The starting design is a nanobody (VHH) modelled against a DUF1858 domain-containing protein from Facklamia.

Target sequence: MNNQVNISQPVSQAVEGRPDLLNLLVEIGFTPLANPKMLATVGRLTSIKKGAKLINVPIDSIIQKLQWNGYEVIDTEEE

Starting nanobody: QVQLVESGGGLVQAGGSLRLSCAASGRTFSILVYGWFRQAPGKEREFVAAIRRISGSTYYADSVKGRFTISRDNAKNTVYLQMNSLKPEDTAVYYCAASRLYPGLTDPGRYDYWGQGTQVTVSS

The two are predicted to dock like this:
């Protein structure tokens, strides 16, 4: 079972086939992604890491919530 | 699949300074926390400092606050521990550690990867 979430991957790719992850991100504050058109456009232009800055949510908080929900968090972007 | 190699240990007089380095290699993209621990003879391994890789947030044991500084050089994939105002009670083997988990950053059992350690000896 692939439970990895790359926080630097485009959000649309990260949530593909993963409705529970998408719902969690919307609950965290990524509310535009609840709209499929926004997911298909904005979700290709941002990542969880970049989006955290845009919605003014600390990335540490998001990582903790992802881990609490059983996801393995990785980040392939070196700062 | 992550290797950690410490360096920079040695003998130093009380009041002196040392900087420890920890070079990380392998699948470091999965690492969320780097930590330093130490173990003196006859004692349990104790937490010294930690840094969250992504945010850069730092955490210190009370016994070293104000004297030790953890930092990270992303370009070299290296974690540092700057140790100032050293005391004989700082004498220990210092270990670099890495974790894929956020909770329990002071708990050695939460760290997945460990270095071999570097000896720091502080003489009076």
């Amino acid at each position: 079972m692939n439970n990895q979430v790359n926080i630097s991957q485009p959000v649309s790719q990260a949530v593909e086939g993963r409705p529970d992850l998408l719902n969690l991100l919307v609950e965290i504050g990524f509310t535009p992604l609840a709209n499929p058109k926004m997911l298909a456009t904005v979700g290709r232009l941002t990542s969880i890491k970049k989006g955290a800055k845009l919605i003014n949510v600390p990335i540490d908080s998001i990582i903790q919530k992802l881990q609490w929900n059983g996801y393995e968090v990785i980040d392939t972007e070196e700062e | 699949q992550v290797q950690l190699v410490e360096s920079g240990g040695g003998l130093v007089q009380a009041g002196g300074s040392l900087r420890l380095s920890c070079a990380a290699s392998g699948r470091t993209f999965s690492i969320l926390v780097y930590g330093w621990f130490r173990q003196a003879p006859g004692k349990e391994r104790e937490f010294v400092a930690a840094i969250r890789r992504i945010s850069g947030s730092t955490y210190y044991a009370d016994s070293v606050k104000g004297r030790f500084t953890i930092s990270r050089d992303n370009a070299k994939n290296t974690v540092y521990l700057q140790m100032n105002s050293l005391k004989p009670e700082d004498t220990a083997v210092y270990y670099c550690a890495a974790s894929r988990l956020y909770p329990g950053l002071t708990d050695p059992g939460r760290y997945d990867y460990w270095g071999q350690g570097t000896q720091v000896t502080v003489s009076s």

Residues are numbered sequentially along each chain, not by an antibody scheme. All structures here are predicted, and every effect reflects a computed rating of the interface rather than a measurement.

The nanobody's CDR1 lies along the target's strand at Val73 and Ile74 and continues past Asp75 and Thr76. CDR2 sets Ile54 against a largely hydrophobic patch, while its Arg52, Ser55 and Ser57 converge on the target's Asp60. From CDR3, Arg100 and Tyr102 meet the helix bearing Asp60, Ile63 and Gln67, and framework Arg72 forms a salt bridge with the target's Glu78.

Mutations are always in the nanobody. Each variant is compared with the template, the best design up to that point.

## Leu32→Arg

Leu32, in CDR1, packs against the target's Val73. With arginine in its place, predicted binding is far weaker, and the template is kept. The model no longer places the nanobody reliably, probably because a long, charged side chain suits this nonpolar contact poorly.

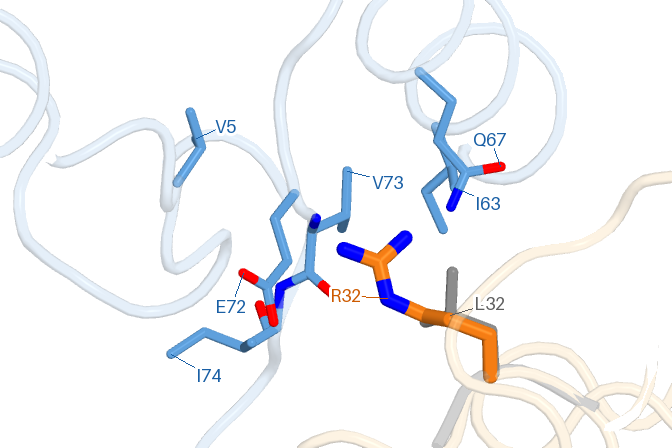
Leu32→Arg overlaid on the template's pose near target Val73 and Ile63, with the old side chain gray, the new one orange and target residues blue. Dashes in these pictures mark polar contacts in a single prediction; the text goes by what most predictions agree on, which may be fewer bonds.

## Ser30→Phe

Ser30, also in CDR1, only grazes the target's Val73 and Ile74. Phenylalanine leaves predicted affinity essentially unchanged and is not adopted. Its ring rests on target Gln4, Glu72 and Ile74, and the nanobody's Asn74 gains a hydrogen bond to the backbone of target Glu79. Added contact evidently need not bring a net benefit.

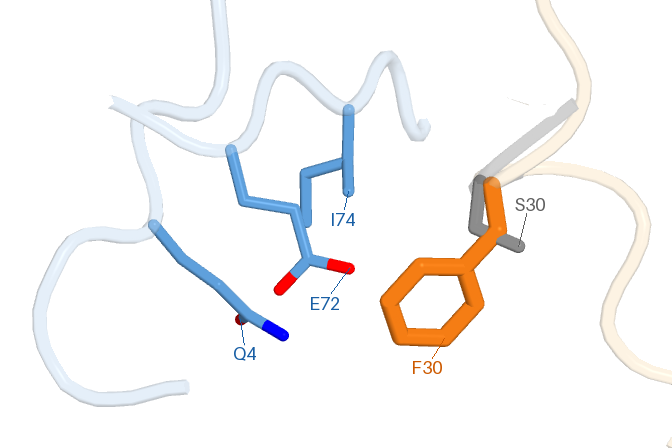
Ser30→Phe beside target Gln4, Glu72 and Ile74.

## Ile54→Leu and Arg100→Lys

Ile54 packs against the target's Ile7, Ile59, Ile63 and Asp75, while the backbone of Arg100 hydrogen-bonds to target Gln67. The double variant is about level with the template, which stays. Both new residues keep these contacts, as conservative replacements often do. The nanobody's Arg53 trades a hydrogen bond to the backbone of target Asp75 for a salt bridge with its side chain.

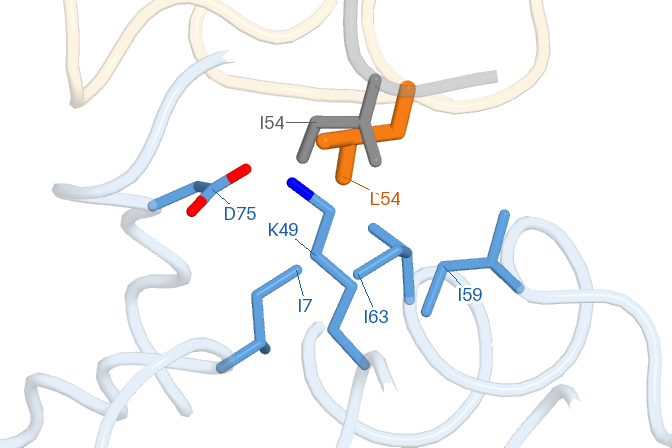
Ile54→Leu among target Ile7, Ile59, Ile63 and Asp75.

## Arg53→Ser and Ser57→Thr

In CDR2, Arg53 hydrogen-bonds to the backbone of target Asp75, and Ser57 to target Asp60. Changing both brings a large predicted loss, so neither mutation is kept. No dependable binding position emerges. Serine lacks arginine's reach and charge, and threonine's methyl group could crowd the bonds around Asp60, but the two effects cannot be separated.

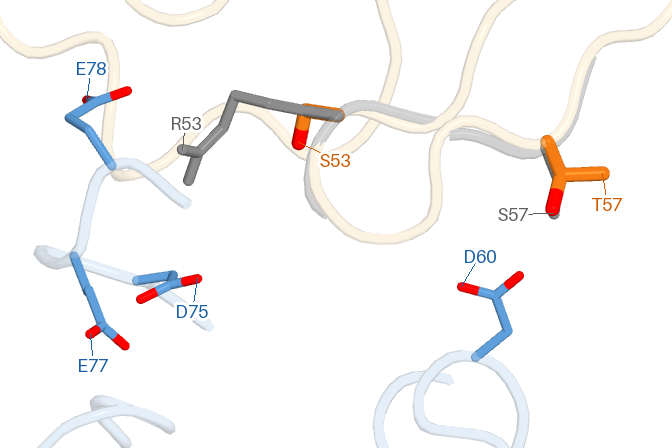
Arg53→Ser and Ser57→Thr overlaid on the template's pose, with target Asp60, Asp75, Glu77 and Glu78.

## Thr28→Arg and Phe29→Ser

In CDR1, Thr28 brushes the target's Glu78. Phe29 packs on target Ile74 and Thr76 and forms a backbone-to-backbone hydrogen bond with Asp75. Predicted affinity increases, and this variant becomes the template.

Ser29 retains the backbone bond and the Thr76 contact, so the aromatic ring appears dispensable. Arg28 has no stable partner in this model, though its charge may complement the target's acidic tail. Either mutation could account for the gain.

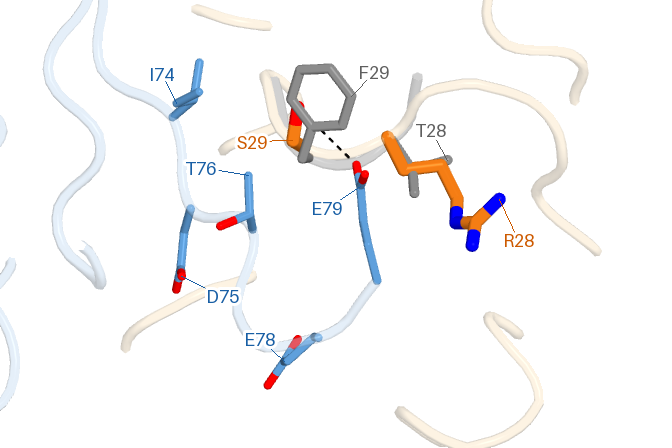
Thr28→Arg and Phe29→Ser beside the target stretch from Ile74 to Glu79.

## Arg27→His

Arg27, in CDR1, makes no lasting contact with the target. Histidine makes no appreciable difference to predicted binding, and the template stands. The new side chain also stays free of the target, consistent with a position outside the interface.

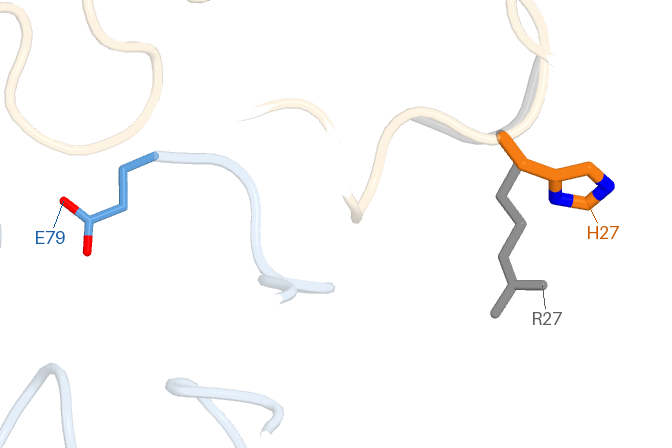
Arg27→His with target Glu79.

## Arg28→Lys and Leu101→Ser

Arg28 has no consistent partner, and Leu101 in CDR3 lies only lightly against the target's Gln67. This variant ties with the template by the score and is set aside. Lys28 preserves the positive charge without finding a partner, and Ser101 is as marginal as the leucine, suggesting some tolerance at both positions.

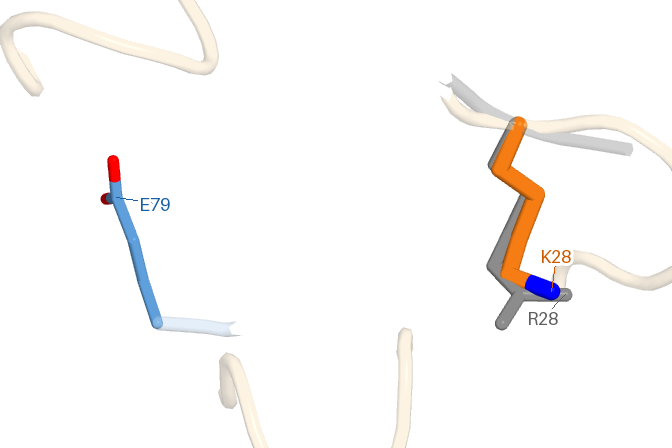
Arg28→Lys with target Glu79.

## Ser55→Pro and Tyr59→Val

Ser55 hydrogen-bonds to the target's Asp60, whereas Tyr59, further along CDR2, has no regular target contact. Predicted affinity decreases sharply, and the template is retained. The variant's placement is uncertain. Proline removes a hydroxyl and constrains the backbone, which could disrupt the bonding to Asp60, although Val59 may also contribute.

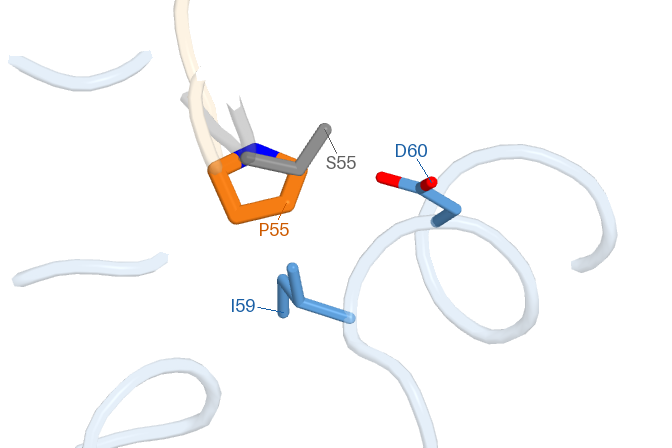
Ser55→Pro near target Ile59 and Asp60.

## Ile54→Arg and Tyr102→Ile

Ile54 occupies the patch around the target's Ile7, Ile59 and Ile63. Tyr102 hydrogen-bonds to target Asp60, packs on Asp60, Ile63 and Gln64, and bonds to Gln67 through its backbone. The variant is far inferior by the score and is dropped. The model finds no convincing arrangement for the complex. Arginine brings charge to a hydrophobic patch, and isoleucine lacks tyrosine's ring and hydroxyl, so either could be responsible.

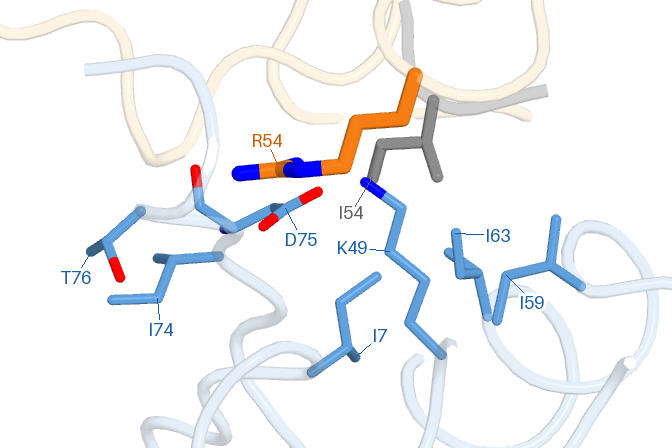
Ile54→Arg overlaid on the template's pose, among target Ile7, Ile59, Ile63 and Asp75.

## Ser99→Gly

Ser99, near the start of CDR3, does not engage the target. With glycine, predicted binding is stronger, and the mutation joins the template. Gly99 makes no stable contact either, so contacts do not explain the gain. Its backbone freedom may help the loop position Arg100 and Tyr102.

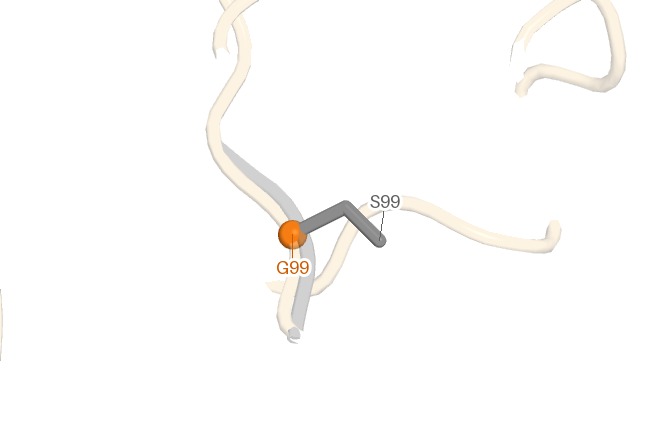
Ser99→Gly, with no target residue close enough to be drawn.

## Tyr102→Arg

Tyr102 lies against the target's Asp60 and Ile63 and hydrogen-bonds to Asp60 and Gln67. Arginine causes a large predicted loss, so tyrosine stays. Although it might be expected to pair with Asp60, Arg102 only skims Gln67. The site seems to need a ring lying against the helix more than an opposite charge.

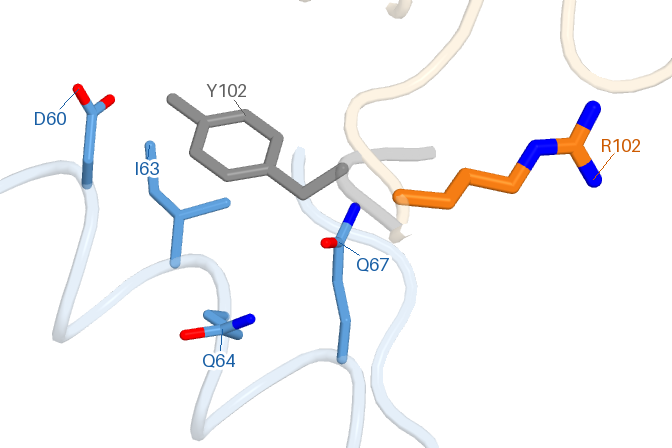
Tyr102→Arg beside target Asp60, Ile63, Gln64 and Gln67.

## Tyr102→His

Histidine now replaces the same tyrosine, with its contacts to target Asp60, Ile63 and Gln67. Predicted binding is weaker, and the template is unchanged. His102 reproduces both the hydrogen bonds and the packing, which may be why it costs less than arginine. The contacts leave the shortfall unexplained, but a smaller, more polar ring may cover the helix less well.

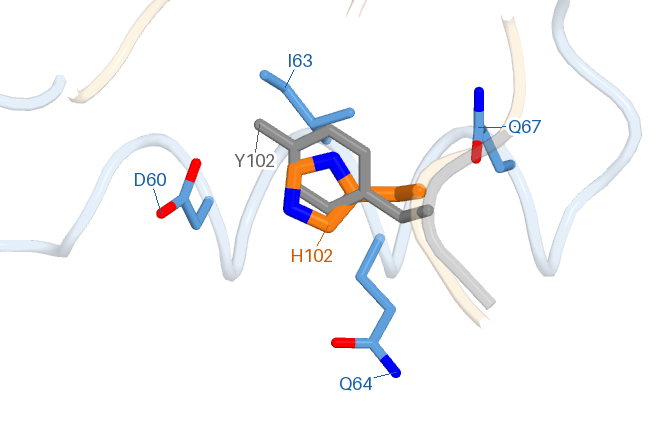
Tyr102→His beside target Asp60, Ile63, Gln64 and Gln67.

## Ser55→Ile

Ser55, one of the hydrogen-bond partners of target Asp60, is here changed alone. Predicted affinity decreases greatly, and serine is kept. As with the proline-containing variant, the nanobody cannot be placed with confidence. Both replacements lack the hydroxyl, suggesting that this position needs a small hydrogen-bond donor.

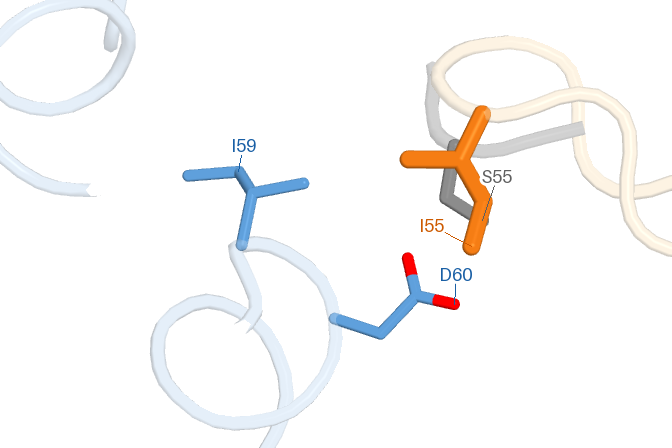
Ser55→Ile near target Ile59 and Asp60.

## Ile54→Ser

Ile54 contacts the target's Ile7, Ile59, Ile63 and Asp75. With serine, predicted binding is much weaker, and the variant is discarded. Ser54 still touches Ile59 and hydrogen-bonds to Asp75, but no longer reaches Ile7 or Ile63. The nanobody's Arg53 gains packing on Asp75 and a bond to the backbone of target Glu77. These polar additions apparently cannot replace the lost hydrophobic packing.

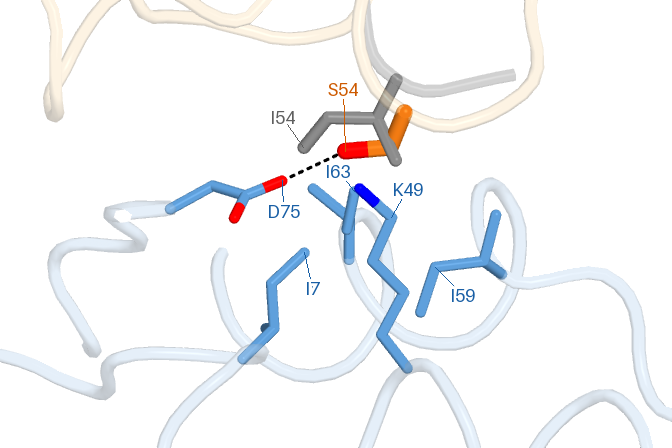
Ile54→Ser among target Ile7, Ile59, Ile63 and Asp75.

## Ser30→Trp

In this template, Ser30 sits at the fringe of the target's Glu72, Val73 and Ile74. Tryptophan proves inferior by the score, so serine remains. Trp30 packs on target Gln4, Glu72 and Ile74, just as phenylalanine does without benefit. The larger ring may fit awkwardly, though the two were tested on different templates.

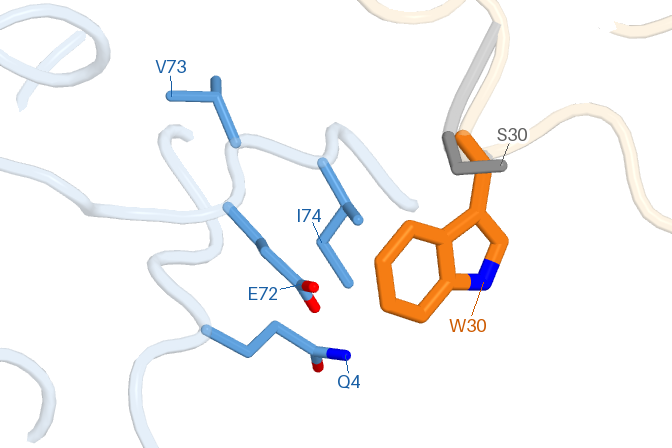
Ser30→Trp beside target Gln4, Glu72, Val73 and Ile74.

## Ile54→Leu

Leucine now replaces Ile54, with no accompanying mutation, against the target's Ile7, Ile59, Ile63 and Asp75. The result is a predicted gain, and the variant becomes the template.

Leu54 keeps the three isoleucine contacts but leaves Asp75. The nanobody's Arg53 gives up its bond to that residue's backbone, forms a salt bridge with it, and packs on both Asp75 and Glu78, while Ser29 loses contact with target Thr76. Leucine's branching may suit the patch and leave room for Arg53. However, the salt bridge also appears in the neutral variant pairing Leu54 with Lys100, so the lysine or the earlier template may have masked the benefit there.

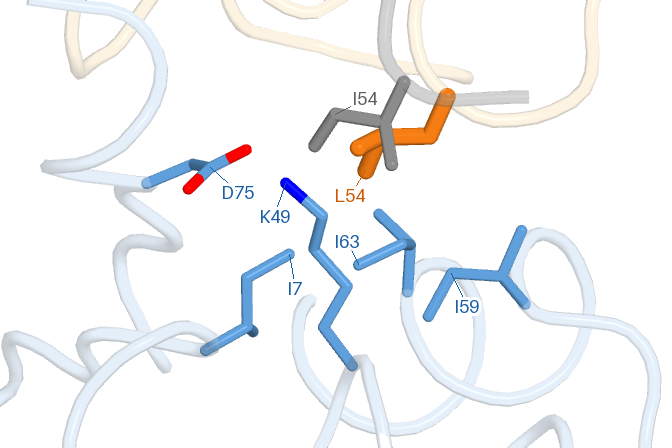
Ile54→Leu among target Ile7, Ile59, Ile63 and Asp75.

## The resulting design

The best design carries Thr28→Arg, Phe29→Ser, Ile54→Leu and Ser99→Gly.

Final nanobody: QVQLVESGGGLVQAGGSLRLSCAASGRRSSILVYGWFRQAPGKEREFVAAIRRLSGSTYYADSVKGRFTISRDNAKNTVYLQMNSLKPEDTAVYYCAAGRLYPGLTDPGRYDYWGQGTQVTVSS

Its predicted binding is far stronger than that of the starting design, and its interface is modelled with confidence. In this model, Arg28 and Arg53 join Arg72 in salt bridges to target Glu78, Ser29 hydrogen-bonds to target Glu79, and Arg100 pairs with target Glu72.

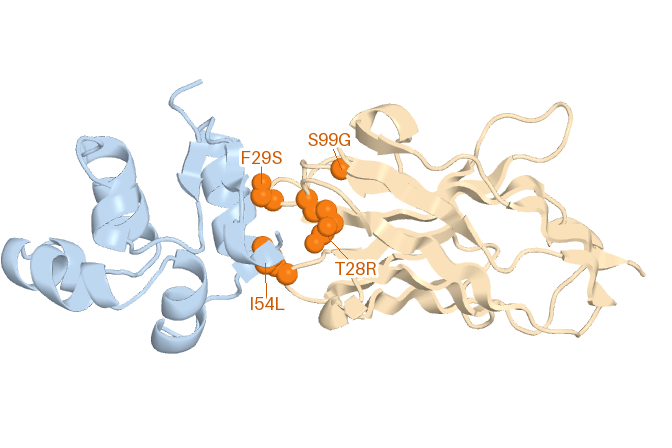
The final complex, with the target pale blue, the nanobody pale orange and side chains that differ from the start as orange spheres.

## What the target asks of a binder

The predictions favor a hydrophobic core flanked by polar contacts. The target's Ile7, Ile59 and Ile63 call for a branched aliphatic side chain at nanobody position 54, preferably leucine, and its Val73 suits Leu32. Target Asp60 gathers Arg52, Ser55, Ser57 and Tyr102, with tyrosine the best residue tried for covering the adjoining helix. Arginines complement the acidic Glu72, Asp75 and Glu78, while backbone bonds from nanobody positions 29 and 100 hold target Asp75 and Gln67. Glycine is favored at position 99, perhaps for the shape of the loop.

The predictions argue against charge at position 32, a small polar residue at 54, loss of the hydroxyl at 55, and arginine or histidine at 102. Arg53 and Ser57 are best kept, although they were only changed together. Aromatic bulk at position 30 adds contacts without predicted benefit, and positions 27 and 101 appear to have little to do with the fit.